Designing a minibinder against a DUF1905 domain protein

The binder covers a face of the DUF1905 domain-containing protein from an Acidimicrobiia bacterium that is built mostly of strands and loops. Exposed aromatic side chains run across it, with charged residues around them. The binder has 69 residues in three helices. All structures here are models, and whether a mutation strengthens, weakens or maintains binding is decided by computation, not measurement.

Target sequence: MTDRDGGAGYSFSGRLFQTETEAAWVFVGLPAEAADEIAEATTPGRGFGSIRVTARIGSTEWQTSLFPSREFGTYLLPIKRAVRERERIDTGESADVWICLIEQ

Starting binder: QESEEYLELLRQAYNFLRDMYETLKDDADDSPESKKEILRFIIKMALSSGSSEFEKFAEKLIKAFEEEQ

Folding the sequences together gives this model.
Amino acid sequence: MTDRDGGAGYSFSGRLFQTETEAAWVFVGLPAEAADEIAEATTPGRGFGSIRVTARIGSTEWQTSLFPSREFGTYLLPIKRAVRERERIDTGESADVWICLIEQ
Amino acid sequence: QESEEYLELLRQAYNFLRDMYETLKDDADDSPESKKEILRFIIKMALSSGSSEFEKFAEKLIKAFEEEQ
């Protein structure tokens, strides 16, 4: 499905999940291969903070950041409400996601 | 030389905090309770980032917020 060499974009399918908080924030986790590619393409082996990306689902493209999470063992990509409303997707569904690094 | 390293760490921390806040704020109401929940979640994510330097920075932010009151 996804095959990325040299830093183009990276595509994956991920399942949307929400936090257990009162405000239900929604994320998708990067699969391990995508997370490894992203970590390698930015600051080698550091994983300090967010990594800015352009993300796309369906016809909607937006800028956001990946957030490292030791709990999930990967980067988390937030899927904000405006994107979910426009693409008519919700928690529990899977989406085809494209991401591309932005100059940091 | 040391200051340049701190500036880069601070820049990364700022980008993390800014982007996380904007994301969480967008999906929450504008109440004081929601703002506290956002802050709490940001701190949780920072402490689980896997970077000891970033985790130490997050602890300093916690202390600063506690002292503001």

Mutations are always in the binder. Each mutant is made from, and compared with, the working design, meaning the best one so far.

The first mutant has leucine in place of Phe54, a helix 3 residue resting against the target's Phe48. It is predicted to bind better and becomes the working design. Leucine touches the same ring, so the contacts do not explain the gain, though a smaller hydrophobic side chain may fit more easily.

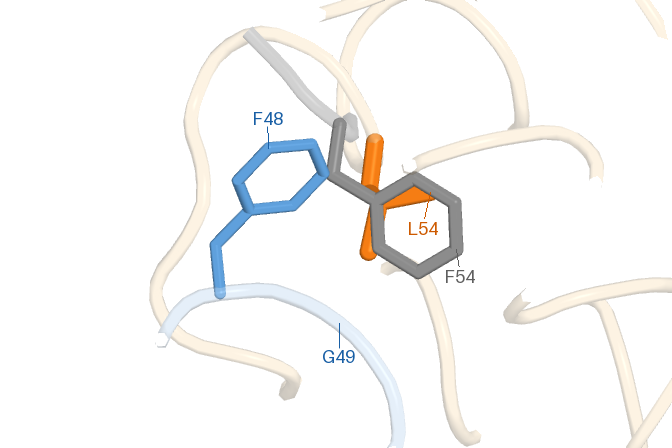
Leucine in place of Phe54 near the target's Phe48 and Gly49, with the old side chain gray, the new one orange and target residues blue. Throughout, dashed lines are the polar contacts of just the one model drawn; the discussion ignores those that don't recur across predictions.

Next comes lysine in place of Asn15, which only grazes the target's Ser50 from helix 1. Predicted binding is stronger, and the mutation is kept. Lysine hydrogen-bonds to the backbone and side chain of Ser50 and to the target's Gln104. Its length probably brings a donor within reach of partners that asparagine misses.

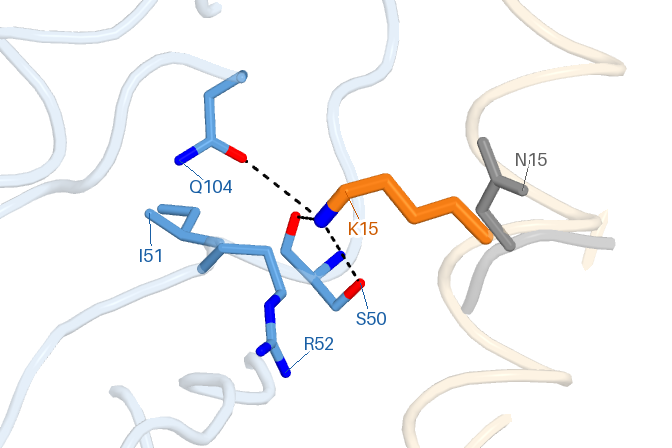
Lysine in place of Asn15, with the target's Ser50, Arg52 and Gln104.

Threonine in place of Ser49 alters a loop residue that brushes the target's Pro68. The mutation is computed to be unfavorable and is dropped. Threonine meets the target's Phe48, while a salt bridge from binder Glu8 to target Arg46 disappears. The extra methyl group may shift how the loop sits.

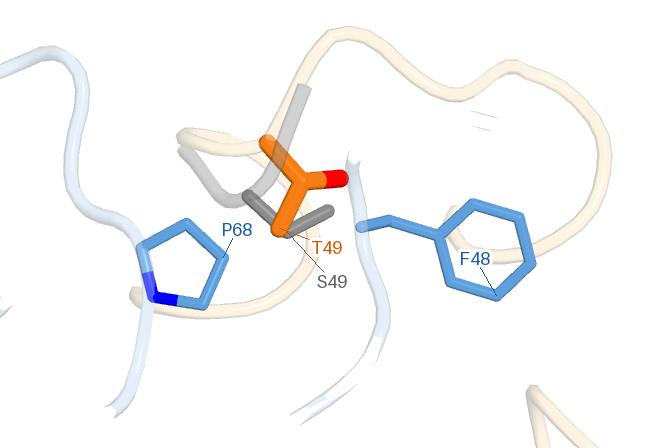
Threonine in place of Ser49, with the target's Phe48 and Pro68.

In helix 2, arginine in place of Met45 replaces a side chain lying against the target's Leu76. This mutant is expected to be a much weaker binder. Arginine forms a salt bridge with the target's Glu71, but the Leu76 contact goes, as do hydrogen bonds from binder Glu37 to the target backbone. An ion pair seems poor compensation for putting a charge on a hydrophobic patch.

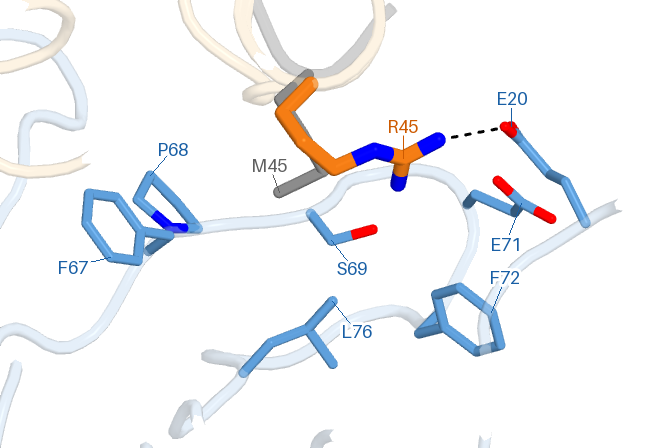
Arginine in place of Met45, with the target's Phe67, Glu71 and Leu76.

Another mutant has isoleucine in place of Glu37. This helix 2 glutamate touches the target's Thr21, Glu22 and Trp25 and hydrogen-bonds to the backbone of Glu22 and Ala23. The mutant is predicted to bind worse. Isoleucine retains only the Trp25 contact, and its nonpolar side chain cannot hydrogen-bond to that loop, which may account for the loss.

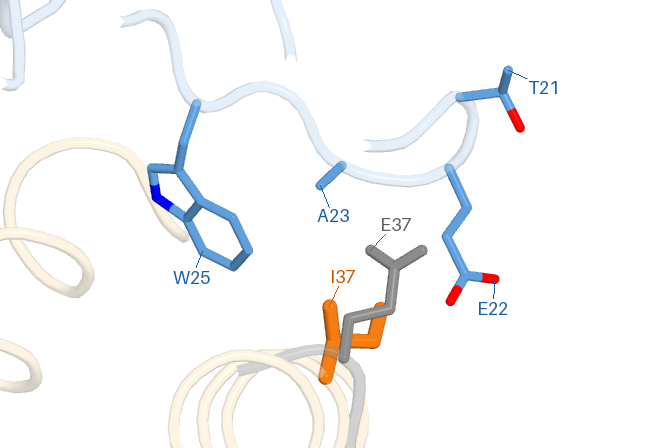
Isoleucine in place of Glu37, with the target's Thr21, Glu22, Ala23 and Trp25.

The next combines phenylalanine in place of Gln12, glutamate in place of Asp27 and phenylalanine in place of Glu37. Gln12 lies on the target's Phe48, and Glu37 holds the loop just described. Asp27, in helix 1, touches the target's Lys80, hydrogen-bonds to the Arg81 backbone and pairs with Arg84. Predicted binding is weaker. The new rings make contact, Phe12 with the target's Phe48 and Gly49 and Phe37 with its Glu22, Ala23 and Trp25, but the Arg84 salt bridge and the loop hydrogen bonds are gone. Those polar losses may outweigh the packing, though no single mutation can be blamed.

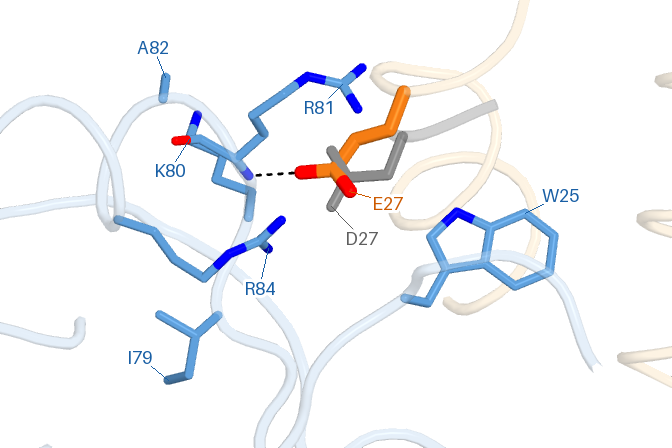
Glutamate in place of Asp27, with the target's Trp25, Lys80, Arg81 and Arg84.

Asparagine in place of Leu24 changes a helix 1 residue that sits against the target's Trp25 and hydrogen-bonds to it through the binder backbone. The mutation is computed to be strongly unfavorable. Asparagine still touches the ring, but that hydrogen bond is lost, along with those from binder Lys15 to target Ser50. A small polar amide is probably a poor cover for the indole.

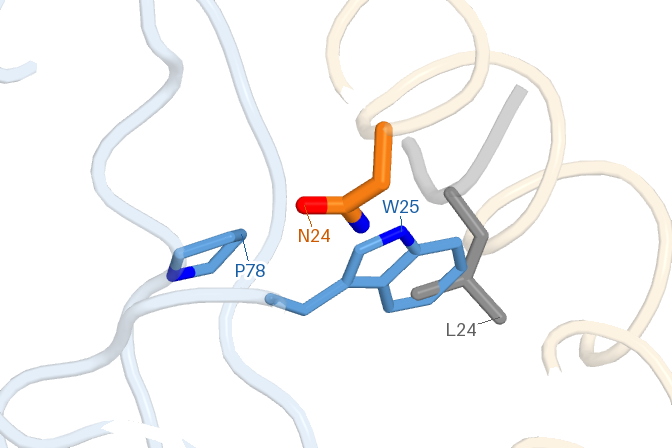
Asparagine in place of Leu24, with the target's Trp25 and Pro78.

Alanine in place of Thr23, leucine in place of Ile38 and asparagine in place of Ser48 are then tried together. The old residues touch the target's Pro78, Trp25 and Arg70 respectively, the last through a hydrogen bond between backbones. This mutant is expected to be a stronger binder, and all three mutations enter the working design. Those contacts persist, and Ala23 also meets the target's Phe67. Binder Leu24 now reaches target Phe27 and the backbone of binder Asp26 bonds to target Arg81, although Glu37 loses its hold on the target's Glu22. Helix 1 may settle closer with the smaller alanine, but the credit belongs to the set.

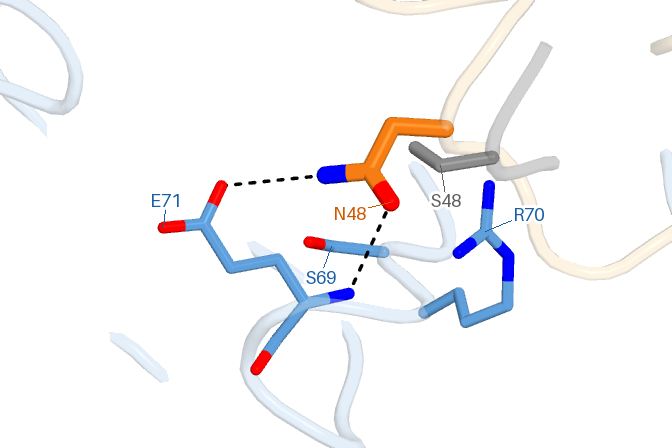
Asparagine in place of Ser48, with the target's Ser69, Arg70 and Glu71.

Tyrosine in place of Phe57 adds a hydroxyl to a helix 3 residue with no lasting target contact. Predicted binding is weaker. Tyrosine does not engage the target either, and binder Met45 loses touch with target Phe27. The effect is presumably indirect, perhaps through packing between the binder's helices.

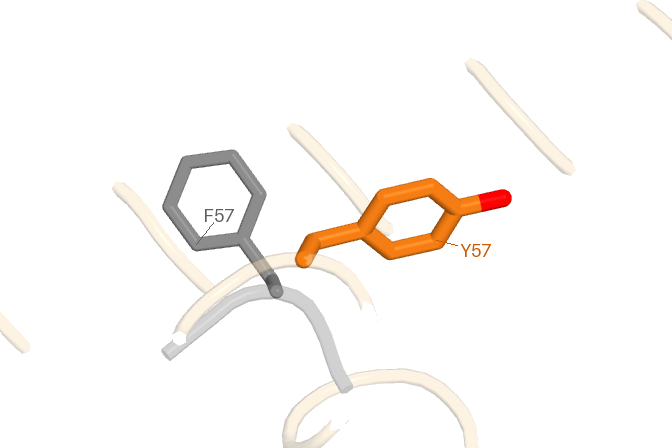
Tyrosine in place of Phe57, with no target residue near enough to draw.

Another mutant carries histidine in place of Lys15, glutamate in place of Leu38 and valine in place of Phe41. Lys15 hydrogen-bonds to the target's Ser50, Leu38 touches its Trp25, and Phe41, in helix 2, spans its Glu20, Trp25 and Phe27. The mutant is predicted to bind much worse. Histidine hardly reaches Ser50, glutamate sets a charge against Trp25, and valine touches Thr21 and Trp25 but misses Phe27. Binder Leu24 also loses its hydrogen bond to Trp25. Any of the three mutations could contribute.

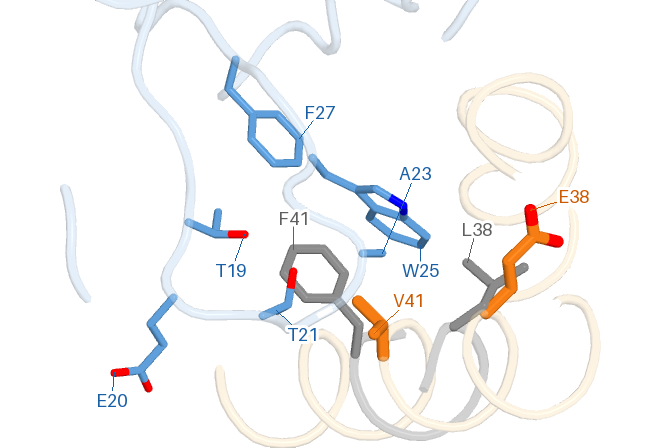
Valine in place of Phe41 and glutamate in place of Leu38, with the target's Thr21, Trp25 and Phe27.

Valine in place of Lys15 and leucine in place of Phe41 revisit the Ser50 and aromatic contacts, together with serine in place of Asn48, whose backbone bonds to the target's Arg70. The combination is computed to be unfavorable. Leucine still reaches the target's Trp25 and Phe27, and serine adds hydrogen bonds to the backbone of its Arg70 and Glu71, but valine cannot bond to Ser50. That loss is a plausible cause, given the earlier gain from lysine alone, though it is not isolated here.

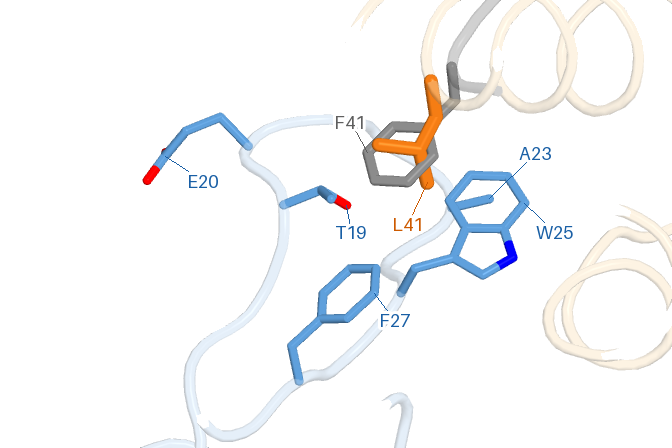
Leucine in place of Phe41, with the target's Thr19, Trp25 and Phe27.

With tyrosine in place of Leu38, the side chain beside the target's Trp25 becomes aromatic. Predicted binding is far weaker. Tyrosine touches Trp25 too, but distant contacts vanish, those of binder Leu9 with target Phe48 and binder Phe16 with target Pro68. The bulky, rigid ring may push the binder out of position.

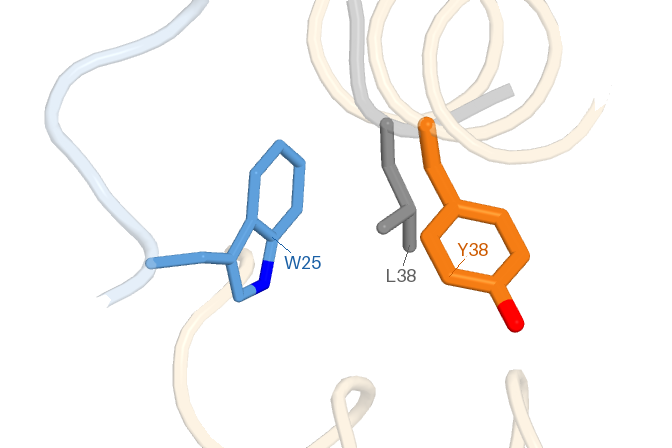
Tyrosine in place of Leu38, with the target's Trp25.

Glutamate in place of Asp27 is now tried alone, lengthening the residue that engages the target's Lys80, Arg81 and Arg84. The mutant is expected to be a weaker binder. Glutamate keeps the Arg84 salt bridge this time and reaches the target's Trp25, but its own backbone no longer bonds to Arg81, and binder Leu24 leaves target Phe27. Charge alone seems insufficient, and the shorter aspartate probably sets a better spacing.

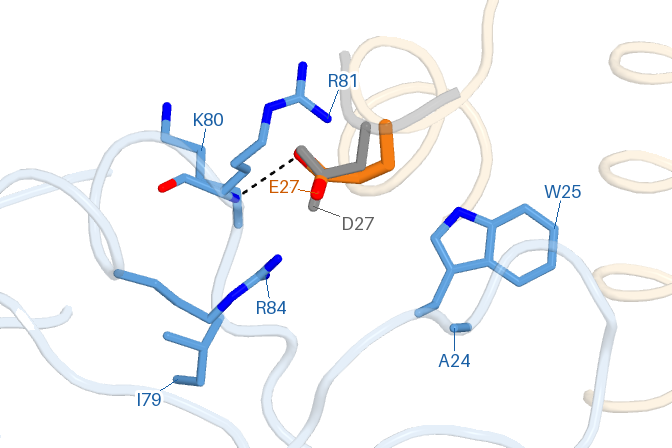
Glutamate in place of Asp27, with the target's Trp25, Lys80, Arg81 and Arg84.

Methionine in place of Leu38 again varies the side chain against the target's Trp25. Predicted binding is about the same, and the working design keeps leucine. Methionine holds the Trp25 contact, although binder Leu24 slips off target Phe27. A flexible hydrophobic chain of similar size apparently fits where tyrosine does not.

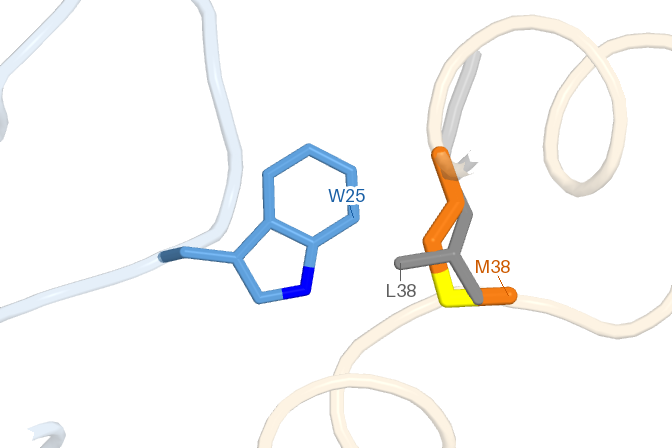
Methionine in place of Leu38, with the target's Trp25.

Lysine in place of Asn48 puts a positive charge on the helix 2 residue whose backbone bonds to the target's Arg70. The mutation is computed to be roughly neutral and is not adopted. The backbone bond survives and lysine forms a salt bridge with the target's Glu71, while binder Met45 loses target Phe27. The ion pair may be worth little if it is exposed to water.

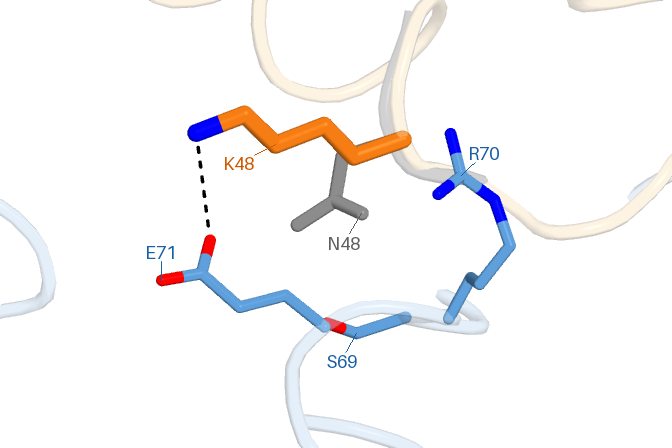
Lysine in place of Asn48, with the target's Arg70 and Glu71.

Around the end of helix 2, a mutant combines serine in place of Leu47, arginine in place of Ser49 and asparagine in place of Ser51. The Leu47 backbone bonds to the target's Arg70, Ser49 skims its Pro68 to Arg70, and Ser51 touches its Phe48. The mutant is predicted to bind much worse. Ser47 and Asn51 make no persistent target contact, Arg49 lies on Phe48, and binder Asn48 also loses its bond to Arg70. The mutations probably reshape the turn that presents the backbone to Arg70, but their shares cannot be separated.

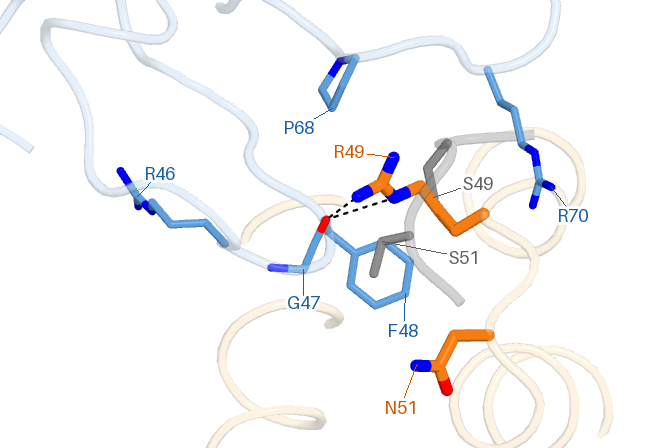
Arginine in place of Ser49 and asparagine in place of Ser51, with the target's Phe48, Pro68 and Arg70.

Arginine in place of Glu55 reverses the charge of a helix 3 residue that forms a salt bridge with the target's Arg70. The mutation is computed to be unfavorable. Two positive side chains now sit close together, and the backbone bond from binder Leu47 to Arg70 is lost. Repulsion replacing attraction is the likely cause.

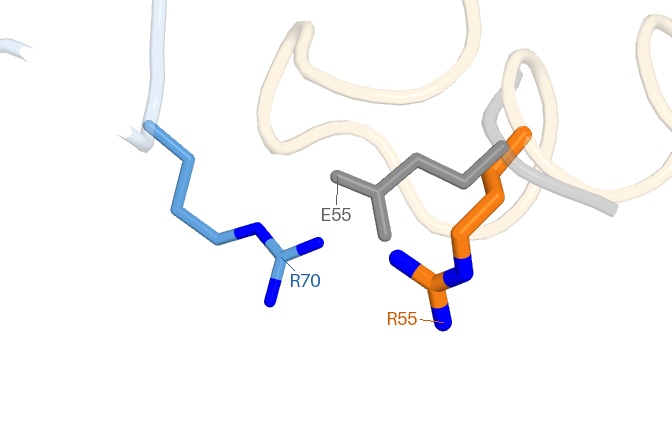
Arginine in place of Glu55, with the target's Arg70.

The best design overall has lysine in place of Asn15, alanine in place of Thr23, leucine in place of Ile38, asparagine in place of Ser48 and leucine in place of Phe54. It is predicted to bind far better than the starting binder, and its interface is modelled with confidence.

Best design: QESEEYLELLRQAYKFLRDMYEALKDDADDSPESKKELLRFIIKMALNSGSSELEKFAEKLIKAFEEEQ

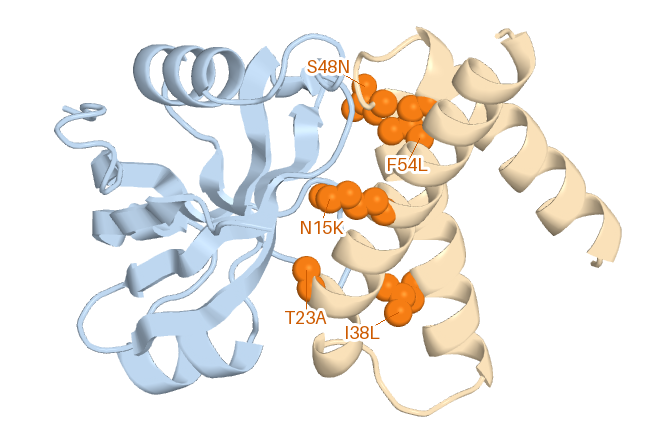
The whole final complex, with the target pale blue, the binder pale orange and side chains that differ from the start as orange spheres.

The predictions favor well-sized hydrophobic side chains over the target's Trp25 and Phe27: leucine at binder position 24, leucine or methionine at 38, and methionine at 45, with Phe41 retained although never varied alone. Binder Phe16, Met20 and Ala23 cover the target's Phe67, while Leu9, Gln12, Ser51 and Leu54 surround its Phe48. Around this core, they favor lysine at binder position 15 for the target's Ser50, aspartate at 27 for Arg81 and Arg84, and glutamate at 55 for Arg70. The backbone at binder positions 47 and 48 also holds Arg70, with asparagine or lysine serving about equally at 48.

The predictions weigh against asparagine at binder position 24, arginine at 45 or 55, tyrosine at 38 or 57, a longer acid at 27, hydrophobic replacements for Glu37, and larger side chains in the loop at Ser49. Added salt bridges to the target's Glu71 bring no predicted gain in either mutant that forms one, so the models favor keeping the existing packing and backbone hydrogen bonds over reaching for that charge.